Interviewer: The binder covers a patch of strands and neighbouring loops on a TonB family C-terminal domain-containing protein from Bacteroidota.

The target sequence is: MKKTLLLVFITLIGISFAKAQKPDTIKDPVTDTTIFASVQHQPEFPGSNDQFSAYIAKNIRYPKDAREKTKQGRVIVQMIIEKDGSISHVKIVRKIFPSLDAEAVKVISSSPKWNPGMQNGYPVRVIYTMPISFNLGRTSP

The starting minibinder, 80 residues long, is: SRLHFQLLRDDENGRIRARIEIDGVEILTLEANASDDEERARALEKFIDAAEMSRDDSEFPDEIEEAIEELEEELEELQQ

Co-folded model of the target and the binder:
Amino acid sequence: MKKTLLLVFITLIGISFAKAQKPDTIKDPVTDTTIFASVQHQPEFPGSNDQFSAYIAKNIRYPKDAREKTKQGRVIVQMIIEKDGSISHVKIVRKIFPSLDAEAVKVISSSPKWNPGMQNGYPVRVIYTMPISFNLGRTSP
Amino acid sequence: SRLHFQLLRDDENGRIRARIEIDGVEILTLEANASDDEERARALEKFIDAAEMSRDDSEFPDEIEEAIEELEEELEELQQ
């Protein structure tokens, strides 16, 4: 009873101030709907950048139809790296060829969890963009 | 549905935030570090990308598109 009354009072006051003011600083808490476009510490593939390149080289498959038609290039992929390091909302922003595009999504979606982005010592959701390279005779990004 | 779009600059801490609410419910908040107009422009470009991702999954795609248009106007103003 007393805890409920205190919580309701604080919530109402907080809402009124947030709606009535144009604050000079951002003080509202980070929520589950918050996505960061830049952070103090970027998300990282577990281990190192060399480990990410090795993951891509080991897991990417050059589709037969794309190889036969000599399709190659860089598929640009965007994603959300979640607070727990999981990858969500994988989107292609630059398409090359349907089977290359699908392979890029597949290899990113199969990724182990990343180290999440960090802001003020807390893990946060980050929008992240990266290329996946398809070169005939090579499988590196 | 009623869109409420808010863009805030926090010059003291070098931050920028866009908040998108529909019918009083927060749908998306976008945050970035930005200490000058060049960084703010880059942040707005990424905010547009994130809002487009949210639009693709949303039951309110027209309202989120409206918010994207607001973000594009802000970006255009910074680039002038």
């Amino acid at each position: 009873m007393k805890k409920t009354l205190l919580l309701v009072f604080i919530t109402l006051i907080g809402i009124s101030f947030a709606k009535a003011q144009k604050p000079d600083t951002i003080k509202d808490p980070v929520t589950d709907t918050t996505i960061f476009a830049s952070v103090q510490h970027q998300p990282e593939f577990p281990g190192s950048n060399d480990q990410f390149s090795a993951y891509i080289a080991k897991n990417i498959r050059y589709p037969k139809d794309a190889r036969e038609k000599t399709k190659q290039g860089r598929v640009i992929v965007q994603m959300i790296i979640e607070k727990d390091g999981s990858i969500s909302h994988v989107k292609i922003v630059r398409k090359i060829f349907p089977s290359l595009d699908a392979e890029a999504v597949k290899v990113i979606s199969s990724s182990p969890k990343w180290n999440p982005g960090m802001q003020n010592g807390y893990p946060v959701r980050v929008i992240y963009t990266m290329p996946i390279s398809f070169n005939l005779g090579r499988t590196s990004p | 549905s009623r869109l409420h779009f808010q863009l805030l600059r926090d010059d003291e801490n070098g931050r920028i935030r866009a908040r998108i609410e529909i019918d009083g419910v927060e749908i998306l908040t976008l945050e970035a570090n930005a200490s000058d107009d060049e960084e703010r422009a880059r942040a707005l470009e990424k905010f547009i990308d994130a809002a487009e991702m949210s639009r693709d999954d949303s039951e309110f795609p027209d309202e989120i598109e409206e918010a994207i248009e607001e973000l594009e106007e802000e970006l255009e103003e910074l680039q002038q």

How do they meet?

Designer: The binder's third strand pairs with the backbone of target T33, I35 and A37, while its first helix lies across target Q78, I80, K91 and I127. All structures and binding effects here are computed, not measured. Each variant is made from, and compared with, the best design so far, called the template.

Interviewer: Take Q6R/E31R/E74H. Of these binder residues, only E31 has steady contacts, touching target T34 and F36 and pairing with the I35 and A37 backbone.

Designer: Predicted affinity increases, and this becomes the template. R31 keeps those contacts, while R6 and H74 make none. The pose shifts, bringing binder A50 against target I35 and binder M53 against target H89. That packing may explain the gain, but no single replacement can be credited.

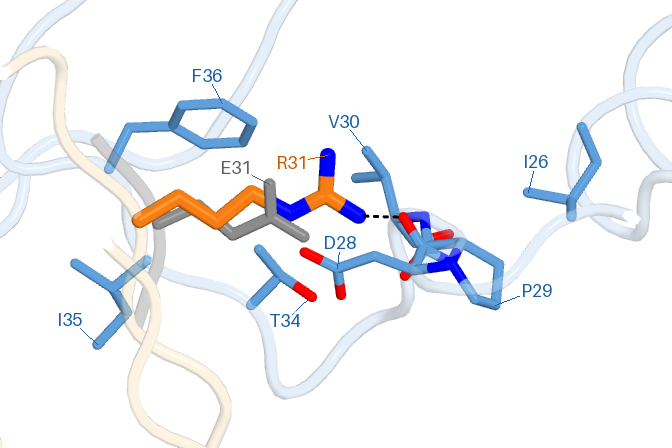
E31R near target I26, D28, T34 and F36, with the old side chain gray, the new one orange and target residues blue. Dashes in these pictures mark polar contacts in a single prediction; the discussion ignores those that don't recur across predictions.

Interviewer: What about R9Y/D56E? Neither residue steadily touches the target in this template.

Designer: Predicted binding is improved, so both are carried forward. Neither new side chain makes steady contact either. Binder A32 now meets target A37, but the contacts offer little explanation.

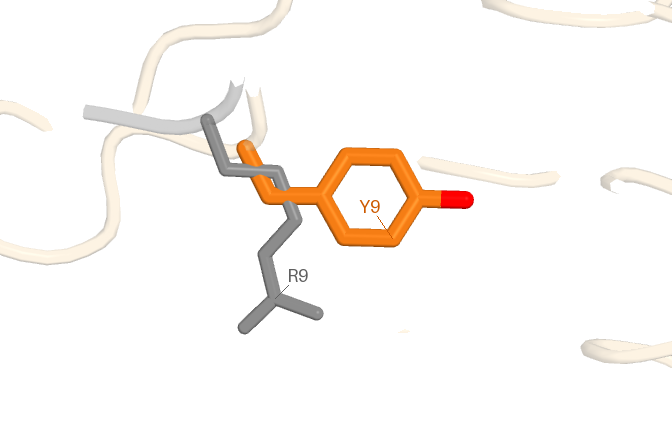
R9Y, with no target residue close enough to draw.

Interviewer: In E26M/A32P/M53F, the glutamate hydrogen-bonds to target T31 and T33, the alanine touches target A37, and the methionine sits among target Q78, I80, H89, K91 and I127. What happens?

Designer: Predicted affinity is far lower, and no reliable complex emerges. Lost hydrogen bonds, proline distorting the strand, or a rigid ring replacing flexible methionine could each be responsible.

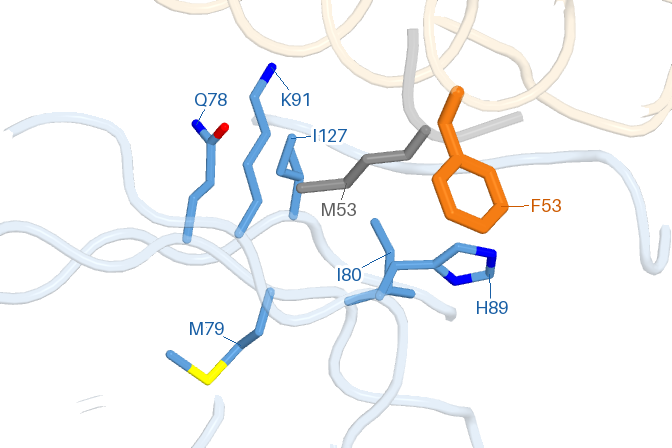
M53F laid onto the template's pose, among target Q78, I80, H89, K91 and I127.

Interviewer: And R17Y/R31Q/D57Y? Binder R17, on the second strand, forms a salt bridge with target D28. Binder R31 bonds to that aspartate's backbone, and binder D57 to target H89.

Designer: It brings a large predicted loss. In a shifted pose, Y17 rests against target P29 and Y57 against target H89, while Q31 keeps the strand pairing but loses target D28. Aromatic contact seems a poor substitute for those polar bonds.

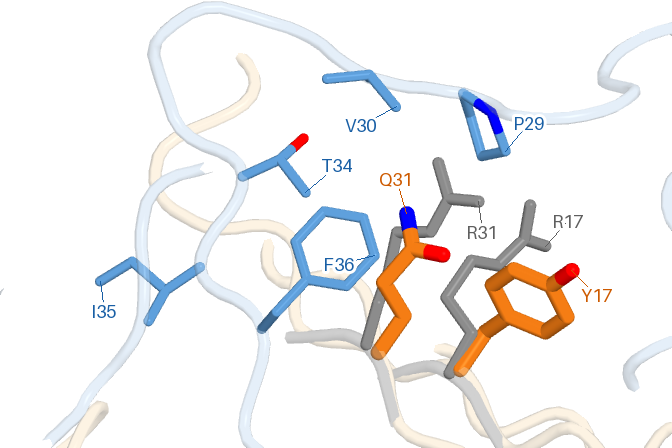
R31Q and R17Y near target P29, T34 and F36, with the old binder laid onto the new pose.

Interviewer: R19A/R31V removes one arginine without steady contacts and another that reaches target D28, T34 and F36. How does it fare?

Designer: It is expected to be a weaker binder. V31 retains the backbone pairing and target F36, but loses target D28 and T34. The binder shifts, and its R17 salt bridge and E26 hydrogen bonds disappear, which probably contributes.

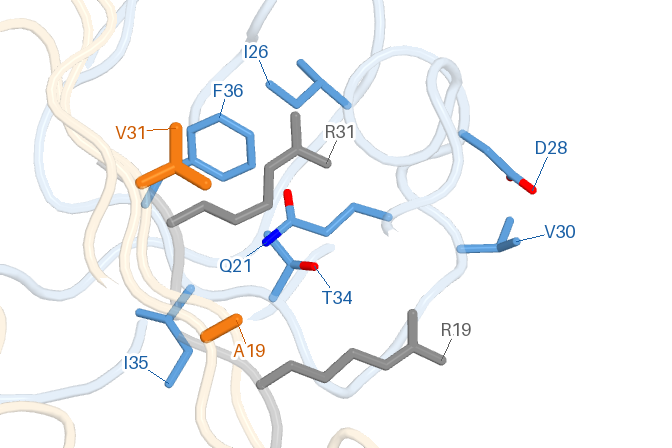
R31V and R19A near target D28, T34 and F36.

Interviewer: E26P/I27V/N33G lies along the third strand. E26 bonds to target T31 and T33, I27 grazes target T33, and N33 contacts target S38, partly through a backbone hydrogen bond.

Designer: Predicted affinity decreases. P26 and V27 only brush target T33, and G33 keeps the backbone bond but not the packing. Losing the glutamate's hydrogen bonds is a plausible cause, and proline and glycine generally suit strands poorly.

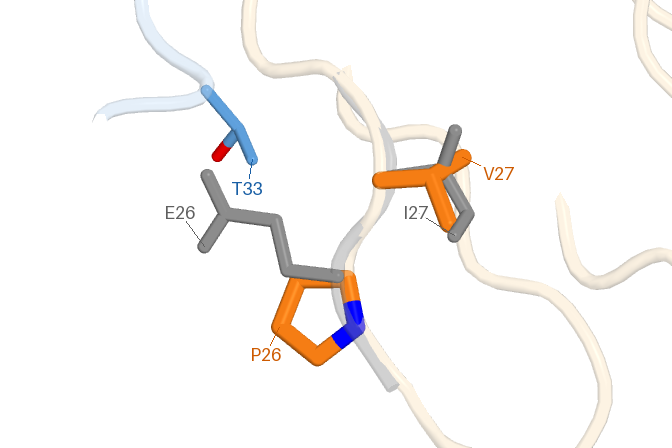
E26P and I27V beside target T33, with the old binder laid onto the new pose.

Interviewer: What of E26S/A50E/S54D? Besides that glutamate, it changes two helix residues: A50 lies against target I35, and S54 just reaches it.

Designer: Predicted binding is sharply reduced, with no dependable pose. Two carboxylates beside a hydrophobic isoleucine would likely be costly, and serine may be too short to reach the target threonines.

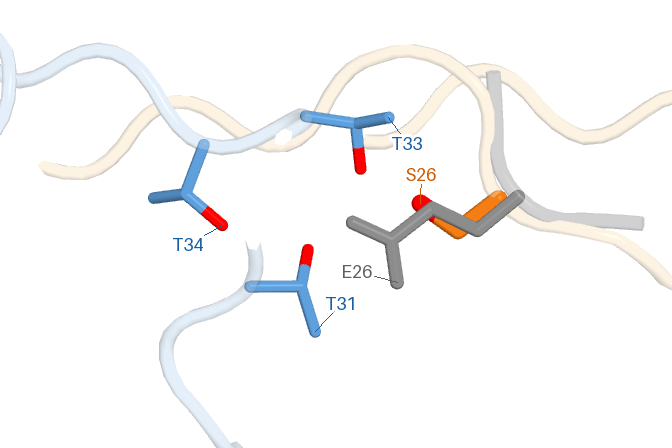
E26S laid onto the template's pose, near target T31, T33 and T34.

Interviewer: Consider T29N/L30V/K46F. T29 pairs with target T33 and I35 and touches T34 between them, L30 skims target I35, and K46 leans on target A37.

Designer: Predicted affinity falls steeply, and the binder cannot be placed with confidence. Asparagine favors strands less than threonine does, so the pairing may suffer, though the other replacements could matter as much.

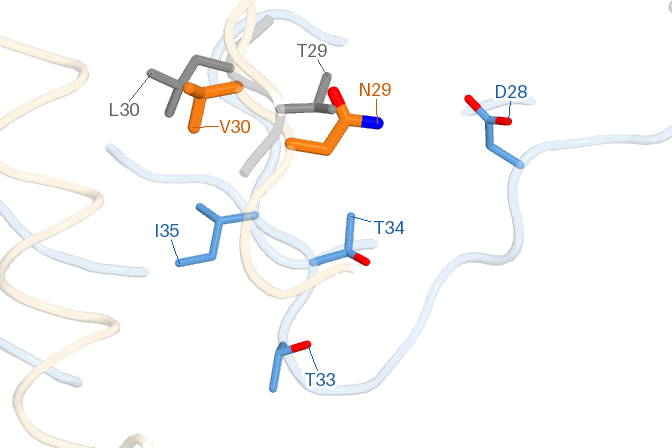
T29N and L30V near target D28, T33, T34 and I35.

Interviewer: R17Q/L28M changes the arginine bridging to target D28 and a leucine resting on target I35. What follows?

Designer: A predicted loss. Q17 hydrogen-bonds to target D28 and touches target I26, and binder L8 and D10 gain contacts nearby. However, M28 only grazes target T33 and I35, and binder A50 loses that isoleucine. The additions apparently do not repay the lost salt bridge and packing.

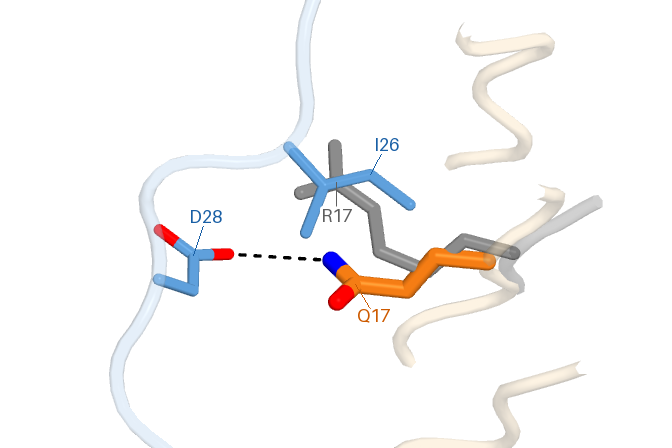
R17Q beside target I26 and D28.

Interviewer: How about I27M/L28F/D49Y? I27 brushes target T33, L28 covers target I35, and D49 hydrogen-bonds to target Q78.

Designer: This variant is expected to be a much weaker binder. Y49 touches target Q78 without the bond, and M27 and F28 merely skim target T33. As the pose shifts, binder E26, F47 and A50 lose target T31, A37 and I35, respectively. The larger rings may not fit the original arrangement.

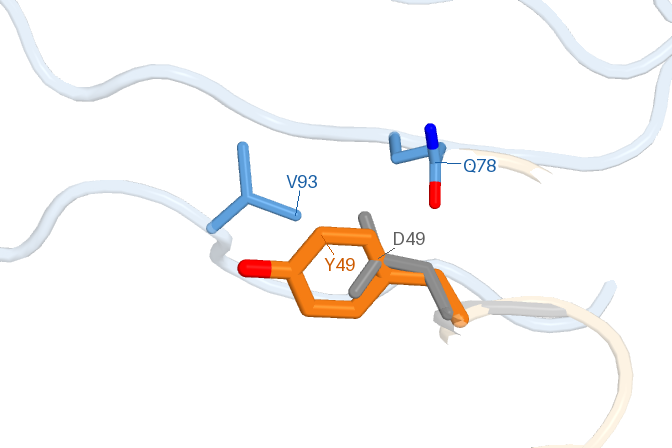
D49Y near target Q78 and V93, with the old binder laid onto the new pose.

Interviewer: In R17H/L28F/A32S, the old residues contact target D28, I35 and A37, in that order. What is the result?

Designer: Predicted affinity is much lower, and no trustworthy pose is found. Phenylalanine at binder position 28 is again a suspect, but the shorter, mostly neutral histidine would probably also forfeit the salt bridge.

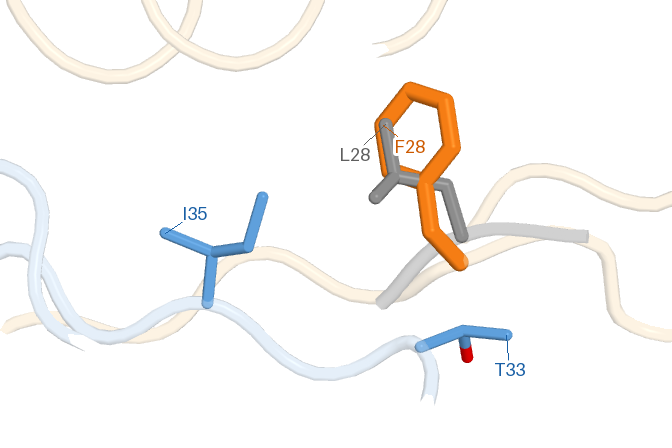
L28F beside target T33 and I35.

Interviewer: And L28H/K46M, which alters the leucine on target I35 and the lysine on target A37?

Designer: The predicted loss is large, with the binder's placement uncertain. A polar ring is probably a poor partner for the target isoleucine, although the methionine's effect cannot be separated.

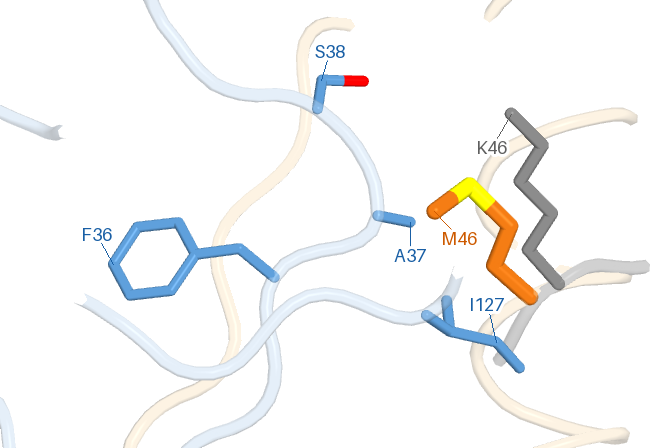
K46M laid onto the template's pose, near target F36, A37, S38 and I127.

Interviewer: L28N/K46V/E52D changes the same pair, plus a helix glutamate that forms a salt bridge with target K91.

Designer: Predicted binding is greatly reduced, leaving no credible complex to inspect. Asparagine would give up leucine's hydrophobic surface, and aspartate may fall short of the target lysine.

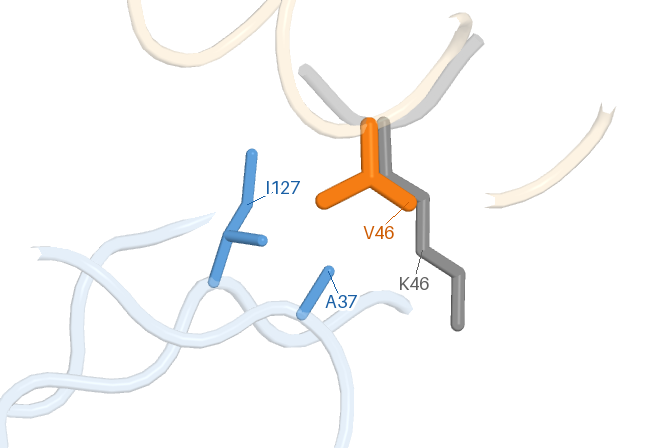
K46V laid onto the template's pose, near target A37 and I127.

Interviewer: What does L3M/R31E/K46I do? L3 has no steady contact, R31 reaches target D28, T34 and F36, and K46 touches target A37.

Designer: Predicted affinity is higher, making this the template. M3 makes no steady contact, and E31 keeps the backbone pairing and target F36. I46 touches both target A37 and I127, though binder A32 and F47 leave that alanine as the pose shifts. The added hydrophobic contact may help, but it is not tested alone. The earlier hydrophobic replacements at binder position 46 came with changes at positions 28 to 30, which may have masked any benefit.

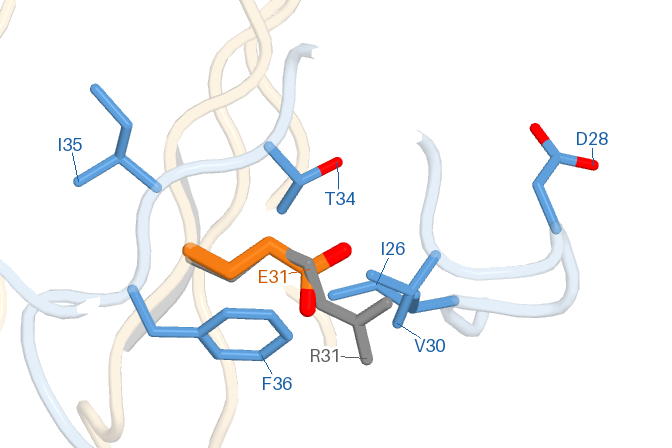
R31E near target D28, T34, I35 and F36.

Interviewer: In L30M/A32Y/E52F, L30 lightly touches target I35, A32 skims target A37 and S38, and E52 pairs with target K91. How does that go?

Designer: Predicted affinity decreases sharply, and no pose is convincing. Phenylalanine cannot form the salt bridge, and tyrosine may crowd the paired strands.

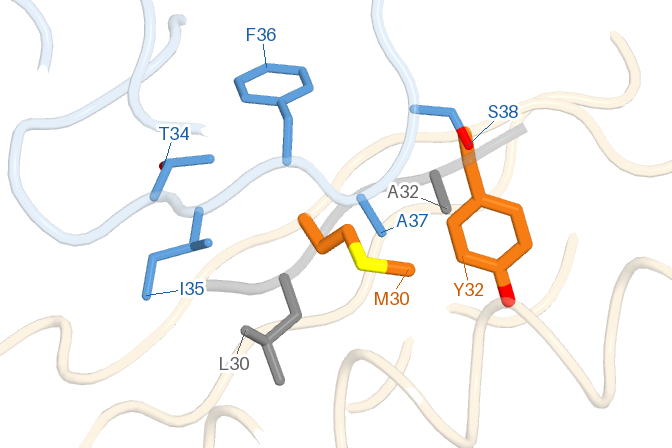
L30M and A32Y laid onto the template's pose, near target I35, A37 and S38.

Interviewer: And Y9R/E26K? Y9 has no steady partner, while E26 hydrogen-bonds to target T31 and T33.

Designer: That gives a large predicted loss. The pose shifts, K26 only brushes target V30 and T33, and R9 makes no steady contact. The missing hydrogen bonds are a likely cause, though undoing R9Y may contribute.

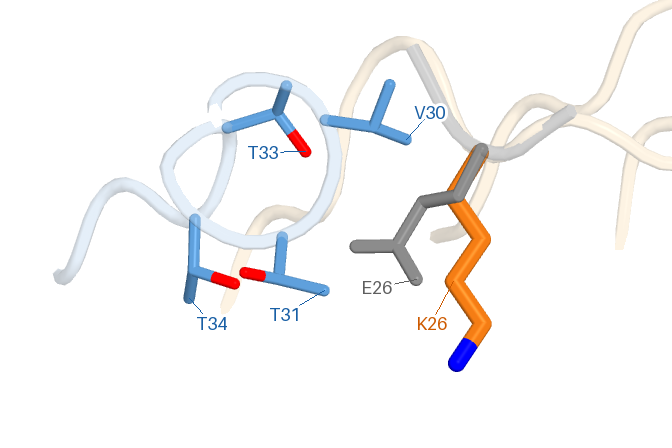
E26K near target V30, T31, T33 and T34.

Interviewer: Which design is best overall?

Designer: The template carrying L3M/Q6R/R9Y/K46I/D56E/E74H, with position 31 back to glutamate. Its predicted affinity is far higher than the starting design's, and its interface is modelled with confidence.

Its sequence is: SRMHFRLLYDDENGRIRARIEIDGVEILTLEANASDDEERARALEIFIDAAEMSREDSEFPDEIEEAIEELEEHLEELQQ

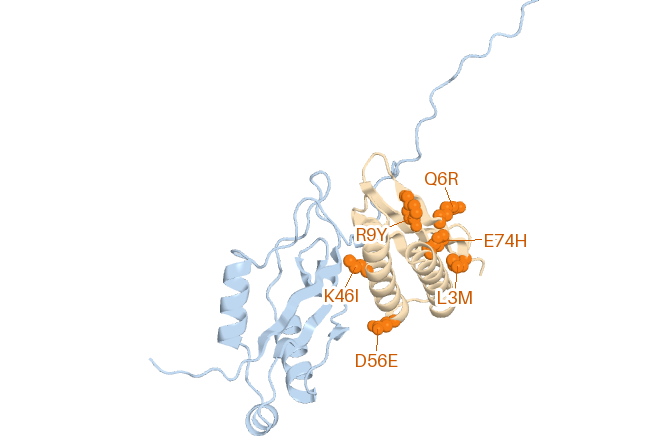
The whole final complex, with the target pale blue, the binder pale orange and side chains that differ from the start as orange spheres.

Interviewer: So what does this target want from a binder?

Designer: The predictions favor a strand whose positions 29 and 31 pair with the backbone of target T33, I35 and A37. Either glutamate or arginine can serve at 31. Beside the pairing they favor aliphatic side chains: binder L28 on target I35, binder I46 on target A37 and I127, and binder M53 against target I80 and I127.

Around that core they favor polar partners: binder R17 for target D28, E26 for target T31 and T33, D49 for target Q78, E52 for target K91, and D57 for target H89.

Since replacements always come in groups, these preferences are inferences. Still, every variant replacing binder E26 or L28 has lower predicted affinity. The predictions also argue against proline in the pairing strand, acidic residues beside target I35, and aromatic rings in place of the binder's salt bridges and hydrogen bonds.